The binder, an antibody Fv, covered a largely helical surface on a Cdc6 C-terminal domain-containing protein from Thermococcus. Lysines and arginines dotted these helices and the neighbouring loops, among serines, a glutamine and the hydrophobic side chains of tryptophan, isoleucine and tyrosine.

Target sequence: MPRRPKYPSEVKVAIPKEITVLYETPILEILLTKNEAEMAERIINHIKTNGRLWPDEWKVIIPTKSSRDIQLYYRTLKKLVSLGLIGRGKEGSFILSGELSRKLTVMIEKVNALIGGV

Starting Fv: VH: QVQLQQSGPRLVRPSQTLSLTCAISGDSVSSTNSLWSWIRQSPSRGLEWLGRTYYEDGWYDDYAVSVKSRITVNPDTSRNQFTLQLNSVTPEDTALYYCARISDGEDDPLNAFDYWGQGTLVTVSS VL: QSALTQPASVSGSPGQSITISCTGTSSDVVDMILVSWYQQHPDKAPKVLLYEVSKRASGVSSRFSGSKSGNTASLTISGLQAEDQADYHCSSLWFDGTQVFGGGTKLTVL

Predicted structure:
Amino acid sequence: MPRRPKYPSEVKVAIPKEITVLYETPILEILLTKNEAEMAERIINHIKTNGRLWPDEWKVIIPTKSSRDIQLYYRTLKKLVSLGLIGRGKEGSFILSGELSRKLTVMIEKVNALIGGV
Amino acid sequence: QVQLQQSGPRLVRPSQTLSLTCAISGDSVSSTNSLWSWIRQSPSRGLEWLGRTYYEDGWYDDYAVSVKSRITVNPDTSRNQFTLQLNSVTPEDTALYYCARISDGEDDPLNAFDYWGQGTLVTVSS
Amino acid sequence: QSALTQPASVSGSPGQSITISCTGTSSDVVDMILVSWYQQHPDKAPKVLLYEVSKRASGVSSRFSGSKSGNTASLTISGLQAEDQADYHCSSLWFDGTQVFGGGTKLTVL
């Protein structure tokens, strides 16, 4: 999906979608833009296959050797680290991380506490 | 070949909006092989990248965190140019402003600013 | 404070070789292999010299070379000439895909 133009019609939605729509949406598309989700899949799949992602391996991840794809690559990497889906490894490498899964477990506990205390 | 010609006012009062224009010849602002940036230079901060705009399957922009709340970079395809708007300026925004291109075609320098405008010294003062 | 640290000034005599360093100061400067170098003469816009650490832009003399060791990229100018007197800037990607520049280095030839 192309990113929308930067005109005033760009809207940040504050109201949550129905829970059913969230179940059916791939997790990366919930967390990231379309282009970022595609890049994130490339990054995550590489780490799953090879154990880690080294600093010079952006060349094998990006679909073209273009300035805009390398810029998207690093933006996506930062978002994946911030979300807790990947973590920093040795010598500038990246590895898979369970931090997001742990954070979501805490949120499940908070929801259970809320509705159980009704 | 590719030339970037800047224009805009050289004096801006505090709290007003700084607006600069970069006219492009030898390339198109909507080229899918080019990214268009604004960069400023001051004695105290050296060169500082501010933001970019570029066309792919639509228009995209990215901005430096330091100015993200105040900056807009707009393409104008009908005039083949792009503009910088920086809102709510202070004397700290006094600088020499450049527009610049990153080319992303085959064999082009990867992530390097290969063409620059002539520079516009903007003073923010009462 | 700049994410890329350069010396404020360096000097050399004609015919000598000099080196200007550019060091990433934060873990958020994650890829020093995309370093580019710019030459800027007084009252002129910067001009790209090198990209991807060591690749020369079109028309740039082979007297300009680049290298990297750890978190430090280096620009080396061999056979120093009077016209090399200028400011030199390094640049790289920031971890979020945006751009950063070093503080600049003034080269004096004497």

All structures and binding effects were computed, not measured. Each mutant was compared with the baseline, the best design up to that point. Numbering is sequential along each chain, and residues without a VH or VL label belong to the target.

## VH L35F and Y60H

VH L35F in CDR-H1, paired with VH Y60H in CDR-H2, was predicted to strengthen binding. VH Leu35 had rested against Gln71, whereas the phenylalanine also reached Ser67 and Arg68. VH position 60 made no lasting contact before or after. The broader ring at VH position 35 was the likelier contributor, although neither edit was tested alone. Both entered the baseline.

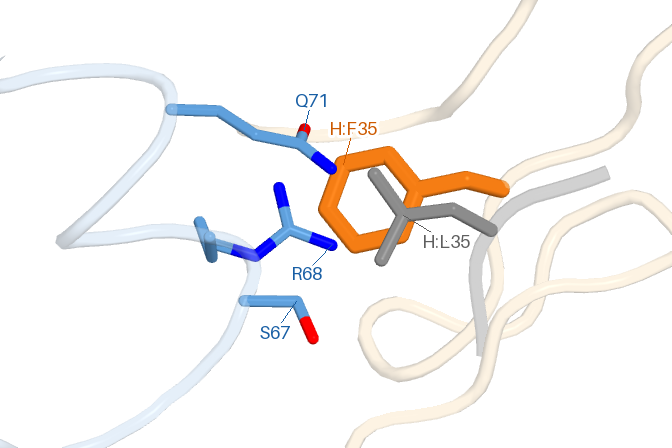
VH L35F beside target Ser67, Arg68 and Gln71, with the old side chain gray, the new one orange and target residues blue. Dashes in these pictures mark polar contacts in a single prediction; the description keeps to bonds found in a majority of the models.

## VL V30I and F95I

Combining VL V30I in CDR-L1 with VL F95I in CDR-L3 gave a poorer predicted binder. VL position 30 kept its contact with Tyr74. VL Phe95, however, had nestled among Leu77, Lys78, Arg88 and Phe94, while isoleucine only grazed Tyr74 and Lys78. Losing the aromatic ring probably cost useful packing, and neither edit was kept.

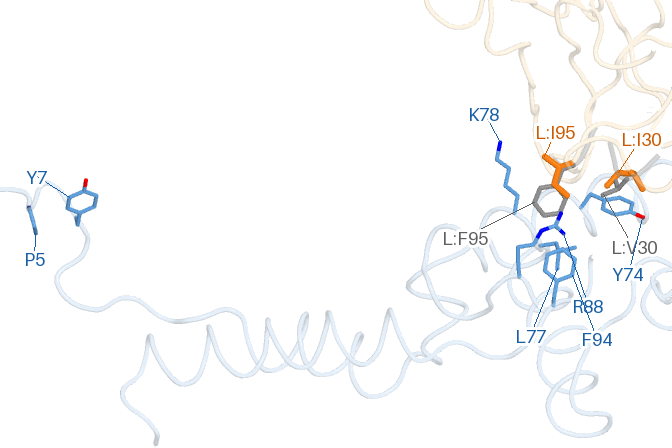
VL V30I and F95I near target Tyr74, Leu77, Lys78, Arg88 and Phe94.

## VH D104H

The CDR-H3 edit VH D104H was predicted to be damaging. The aspartate had hydrogen-bonded to the Ser67 side chain and the backbones of Ser67 and Arg68. Histidine lay against Ser66, Ser67 and Arg68 but retained only the bond to Arg68, perhaps because its ring fitted awkwardly so near the target backbone. The baseline stood.

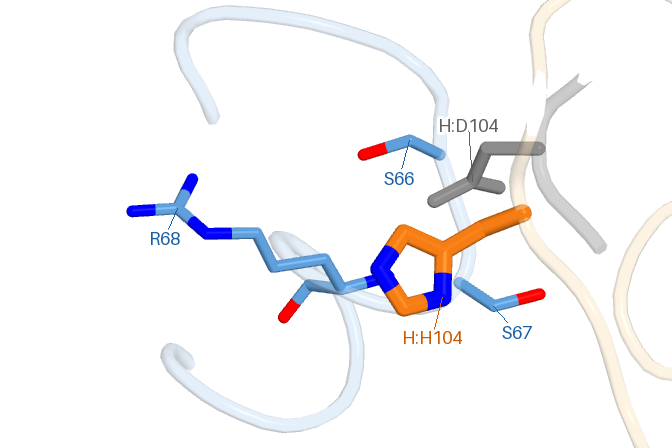
VH D104H beside target Ser66, Ser67 and Arg68.

## VH D104T and L110W

With VH D104T and L110W, both in CDR-H3, the modelled interaction got much weaker. VH Asp104 had supplied hydrogen bonds, and VH Leu110 had covered Lys65, Ser66, Ser67 and Ile70. The mutant could not be placed reliably on the target, so no new contacts were available to explain the result. Both edits were dropped.

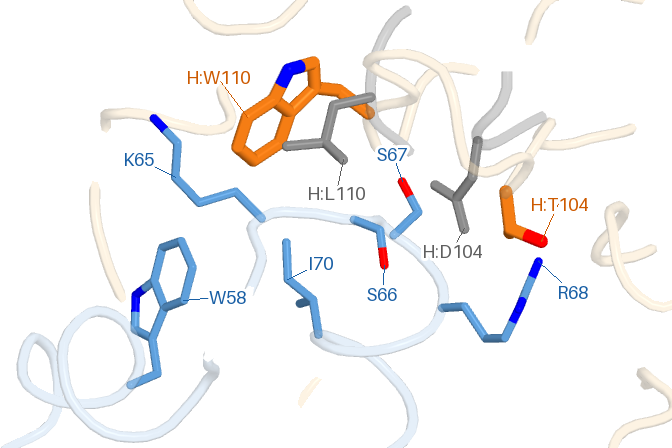
VH D104T and L110W with target Trp58, Lys65 to Arg68, and Ile70.

## VH R52H and VL E52W

Together, VH R52H in CDR-H2 and VL E52W in CDR-L2 were predicted to weaken binding. VH Arg52 had hydrogen-bonded to Gln71, which the shorter histidine scarcely reached. VL Glu52 had formed a salt bridge with Lys65, whereas tryptophan simply leaned on Lys65 and Ile70. The Fv moved and found other salt bridges, but these apparently did not repay the losses, and the baseline remained.

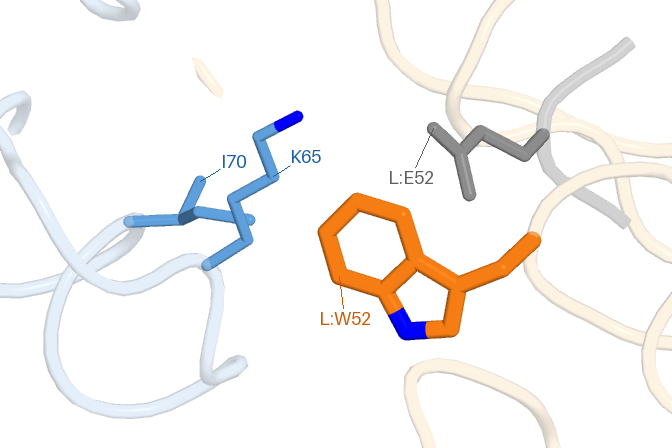
VL E52W next to target Lys65 and Ile70.

## VH E56D and VL F95Y

The mutant carrying VH E56D in CDR-H2 and VL F95Y in CDR-L3 was a better predicted binder. VH Glu56 had hydrogen-bonded to Asn35 and paired with Arg68; the aspartate formed salt bridges with both Arg68 and Arg75. The Fv settled differently, bringing VH His60 against Arg75 and framework VH Asp62 into a salt bridge with Lys78.

VL Tyr95 gave up the phenylalanine's packing and only brushed Tyr74 and Arg88. Better charge pairing may have outweighed that loss, though the edits were not separated. Both were carried forward.

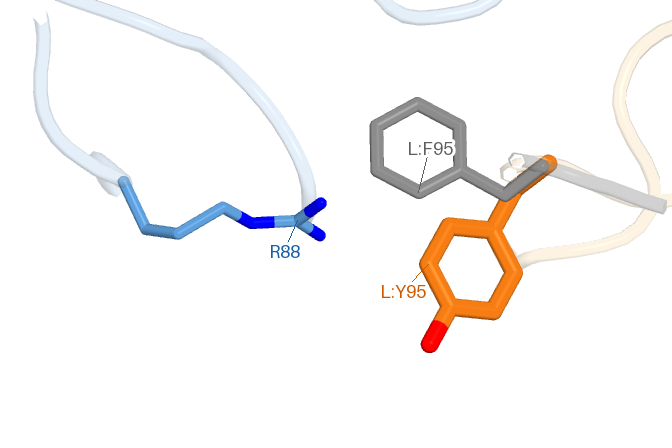
VL F95Y near target Arg88, with the old binder laid onto the new pose.

## VH L110W and VL I33V

VH L110W in CDR-H3 and VL I33V in CDR-L1 were predicted to be tolerated, with no clear gain. Tryptophan kept the leucine's contacts with Lys65 and Ser66 and added Ile70, while valine held Trp58 but lost Lys59. VH position 110 therefore seemed able to accept bulk, at least in this setting. The baseline was unchanged.

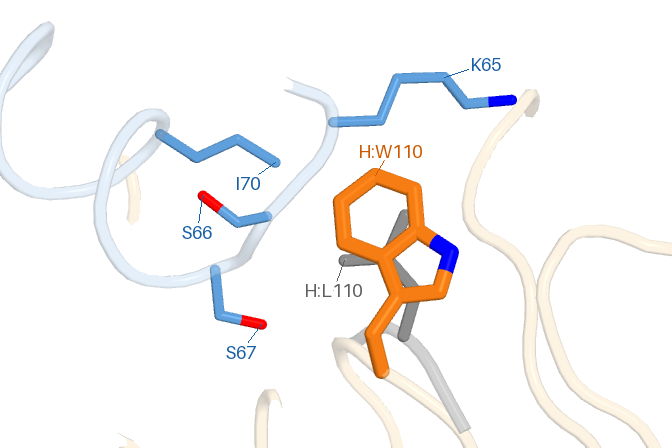
VH L110W by target Lys65, Ser66, Ser67 and Ile70, with the old binder overlaid on the new pose.

## VL T98R

A single CDR-L3 edit, VL T98R, was predicted to weaken binding greatly. Neither side chain touched the target consistently, yet the Fv was displaced, and nearby VL Asp96 and VL Gly97 lost their backbone hydrogen bonds to Lys78 and Gln71, respectively. A long, positive side chain may have unsettled the loop beside this basic surface. The threonine stayed.

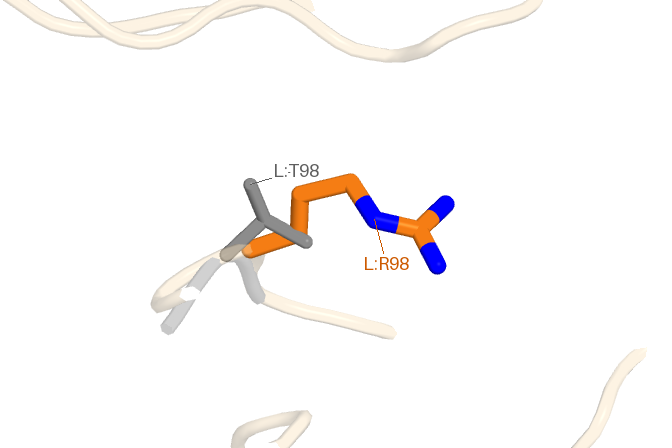
VL T98R, with the old binder laid onto the new pose and no target residue close enough to draw.

## VH D104A

VH D104A in CDR-H3 was predicted to be advantageous. Alanine surrendered the aspartate's hydrogen bonds to Ser67, but sat against Ser67 and Arg68 and bonded backbone to backbone with Arg68. Elsewhere, VH Glu106 met Thr64, VL Asp28 met Glu91 and VL Leu34 met Ile70. Given the histidine result, a small side chain plausibly let the loop seat more closely. Alanine joined the baseline.

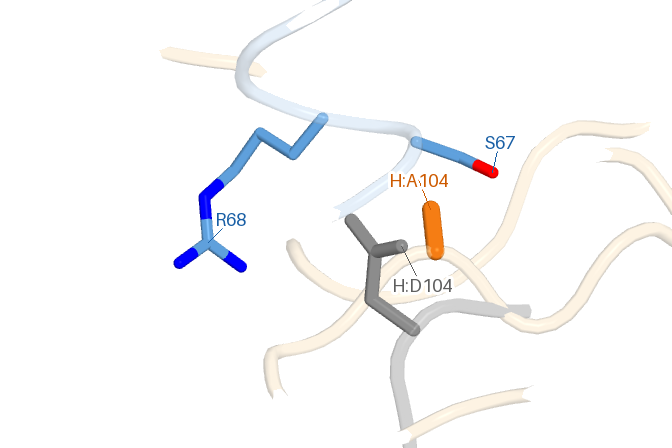
VH D104A beside target Ser67 and Arg68, with the old binder superimposed on the new pose.

## VL I33T

Predicted binding was essentially unchanged by VL I33T in CDR-L1. Isoleucine had touched Trp58 and Lys59; threonine left Trp58 but hydrogen-bonded to Lys59, which also gained a salt bridge from VL Asp31. Polar gains appeared to balance lost hydrophobic contact, and the edit was not adopted.

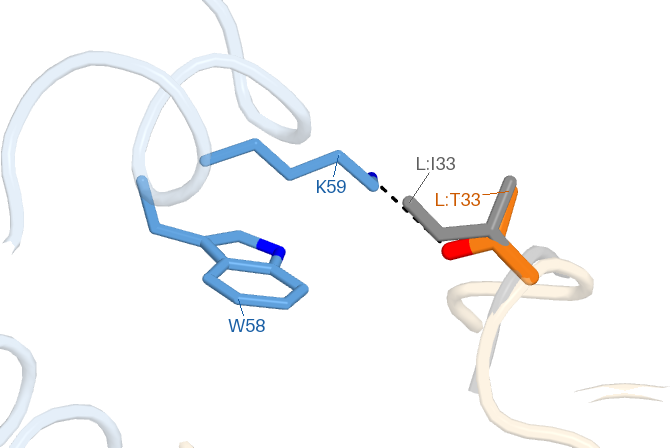
VL I33T alongside target Trp58 and Lys59.

## VL D31N and L93V

VL D31N in CDR-L1 with VL L93V in CDR-L3 made a far poorer predicted binder. Asparagine stayed against Trp58 but hydrogen-bonded to Tyr74 instead of Trp58. Valine rested on Tyr74, where leucine had only skimmed Ile70, Gln71 and Tyr74. Losing a negative charge, along with the backbone bond from VH Ala104 to Arg68, may have mattered, but the contacts did not fully explain so large a drop. Neither edit was retained.

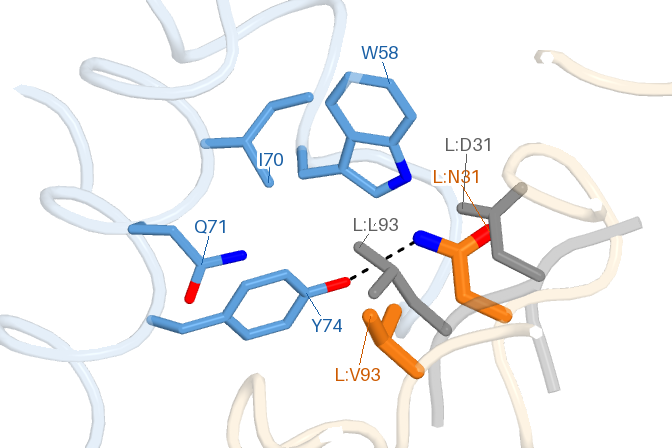
VL D31N and L93V among target Trp58, Ile70, Gln71 and Tyr74.

## VH A104L and E106H

The CDR-H3 pair VH A104L and E106H was predicted to be severely damaging. Leucine still touched Ser67 and Arg68 but lacked the alanine's backbone hydrogen bond, and histidine lost the glutamate's contact with Thr64. This fitted a preference for a small residue at VH position 104, although removing the negative charge could also have contributed. The baseline held.

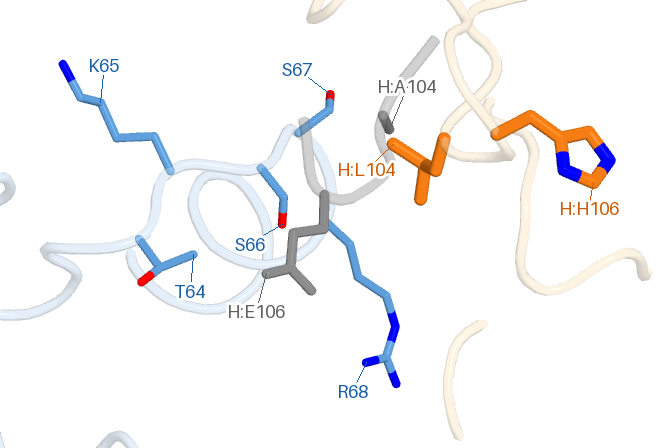
VH A104L and E106H along target Thr64 to Arg68.

## VL D28P

The modelled interaction got weaker with VL D28P in CDR-L1. Aspartate had formed a salt bridge with Arg4 and touched Glu91, and proline maintained neither contact. VL Tyr95 also lost the contacts it had by then made with Pro55 and Asp56. The missing charge, proline's rigid backbone or both could have been responsible. Aspartate was kept.

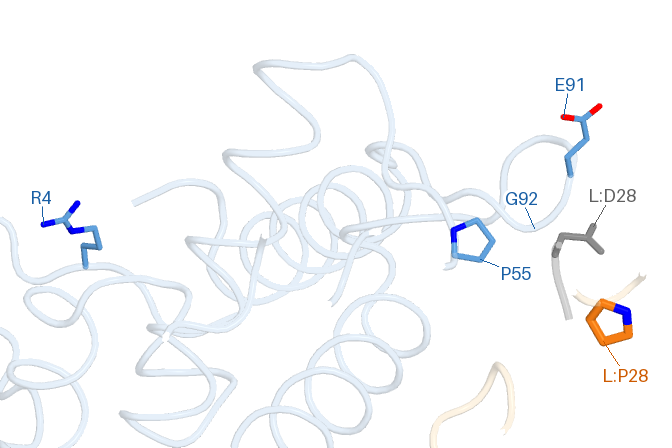
VL D28P near target Arg4, Pro55, Glu91 and Gly92.

## VH L110D and VL I33P

VH L110D in CDR-H3 plus VL I33P in CDR-L1 was predicted to weaken binding. Aspartate hydrogen-bonded to Ser67 but lost the leucine's contact with Lys65. Proline abandoned Trp58 and Lys59 and hardly reached Lys65, while VH Ala104 lost its backbone bond to Arg68. The new polar contacts apparently could not compensate, and the pair was set aside.

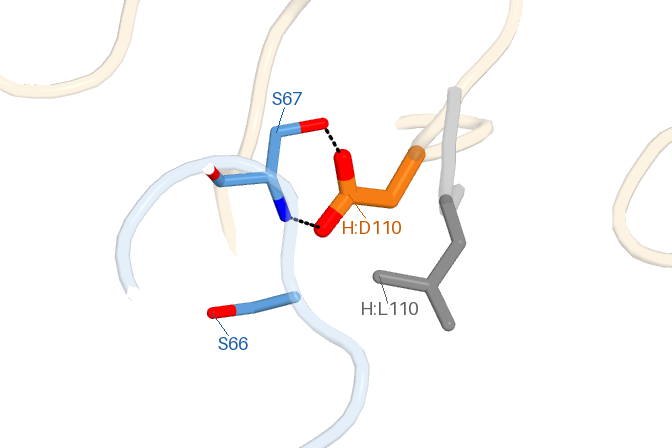
VH L110D beside target Ser66 and Ser67, with the old binder overlaid on the new pose.

## The final design and what the predictions favored

The best design carried VH L35F, E56D, Y60H and D104A with VL F95Y. It was a far better predicted binder than the start, with a confidently modelled interface.

Final Fv: VH: QVQLQQSGPRLVRPSQTLSLTCAISGDSVSSTNSFWSWIRQSPSRGLEWLGRTYYDDGWHDDYAVSVKSRITVNPDTSRNQFTLQLNSVTPEDTALYYCARISAGEDDPLNAFDYWGQGTLVTVSS VL: QSALTQPASVSGSPGQSITISCTGTSSDVVDMILVSWYQQHPDKAPKVLLYEVSKRASGVSSRFSGSKSGNTASLTISGLQAEDQADYHCSSLWYDGTQVFGGGTKLTVL

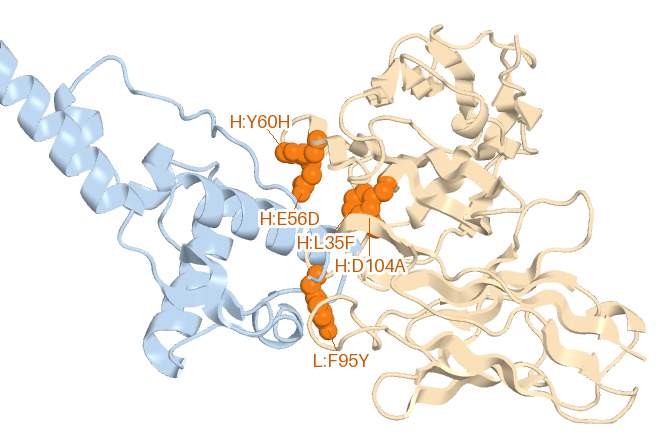
The whole final complex, with the target pale blue, the binder pale orange and side chains that differ from the start as orange spheres.

The predictions favored a close fit along the target from Lys65 to Gln71: an aromatic ring at VH position 35, a small alanine at VH position 104, a hydrophobic residue at VH position 110, and VH Arg52 reaching Gln71. Around this core, they favored acidic partners for basic residues, with VH Asp56 facing Arg75, VH Asp62 facing Lys78, VL Asp28 facing Arg4 and VL Glu52 facing Lys65. VL Asp31, VL Ile33 and VL Leu34 covered Trp58, although VL position 33 also accepted threonine, and the better designs kept an aromatic residue at VL position 95.

Preferences drawn from paired edits remained tentative. The clearest things to avoid, each predicted to be damaging on its own, were a bulky histidine at VH position 104, proline in place of VL Asp28, and arginine at VL position 98.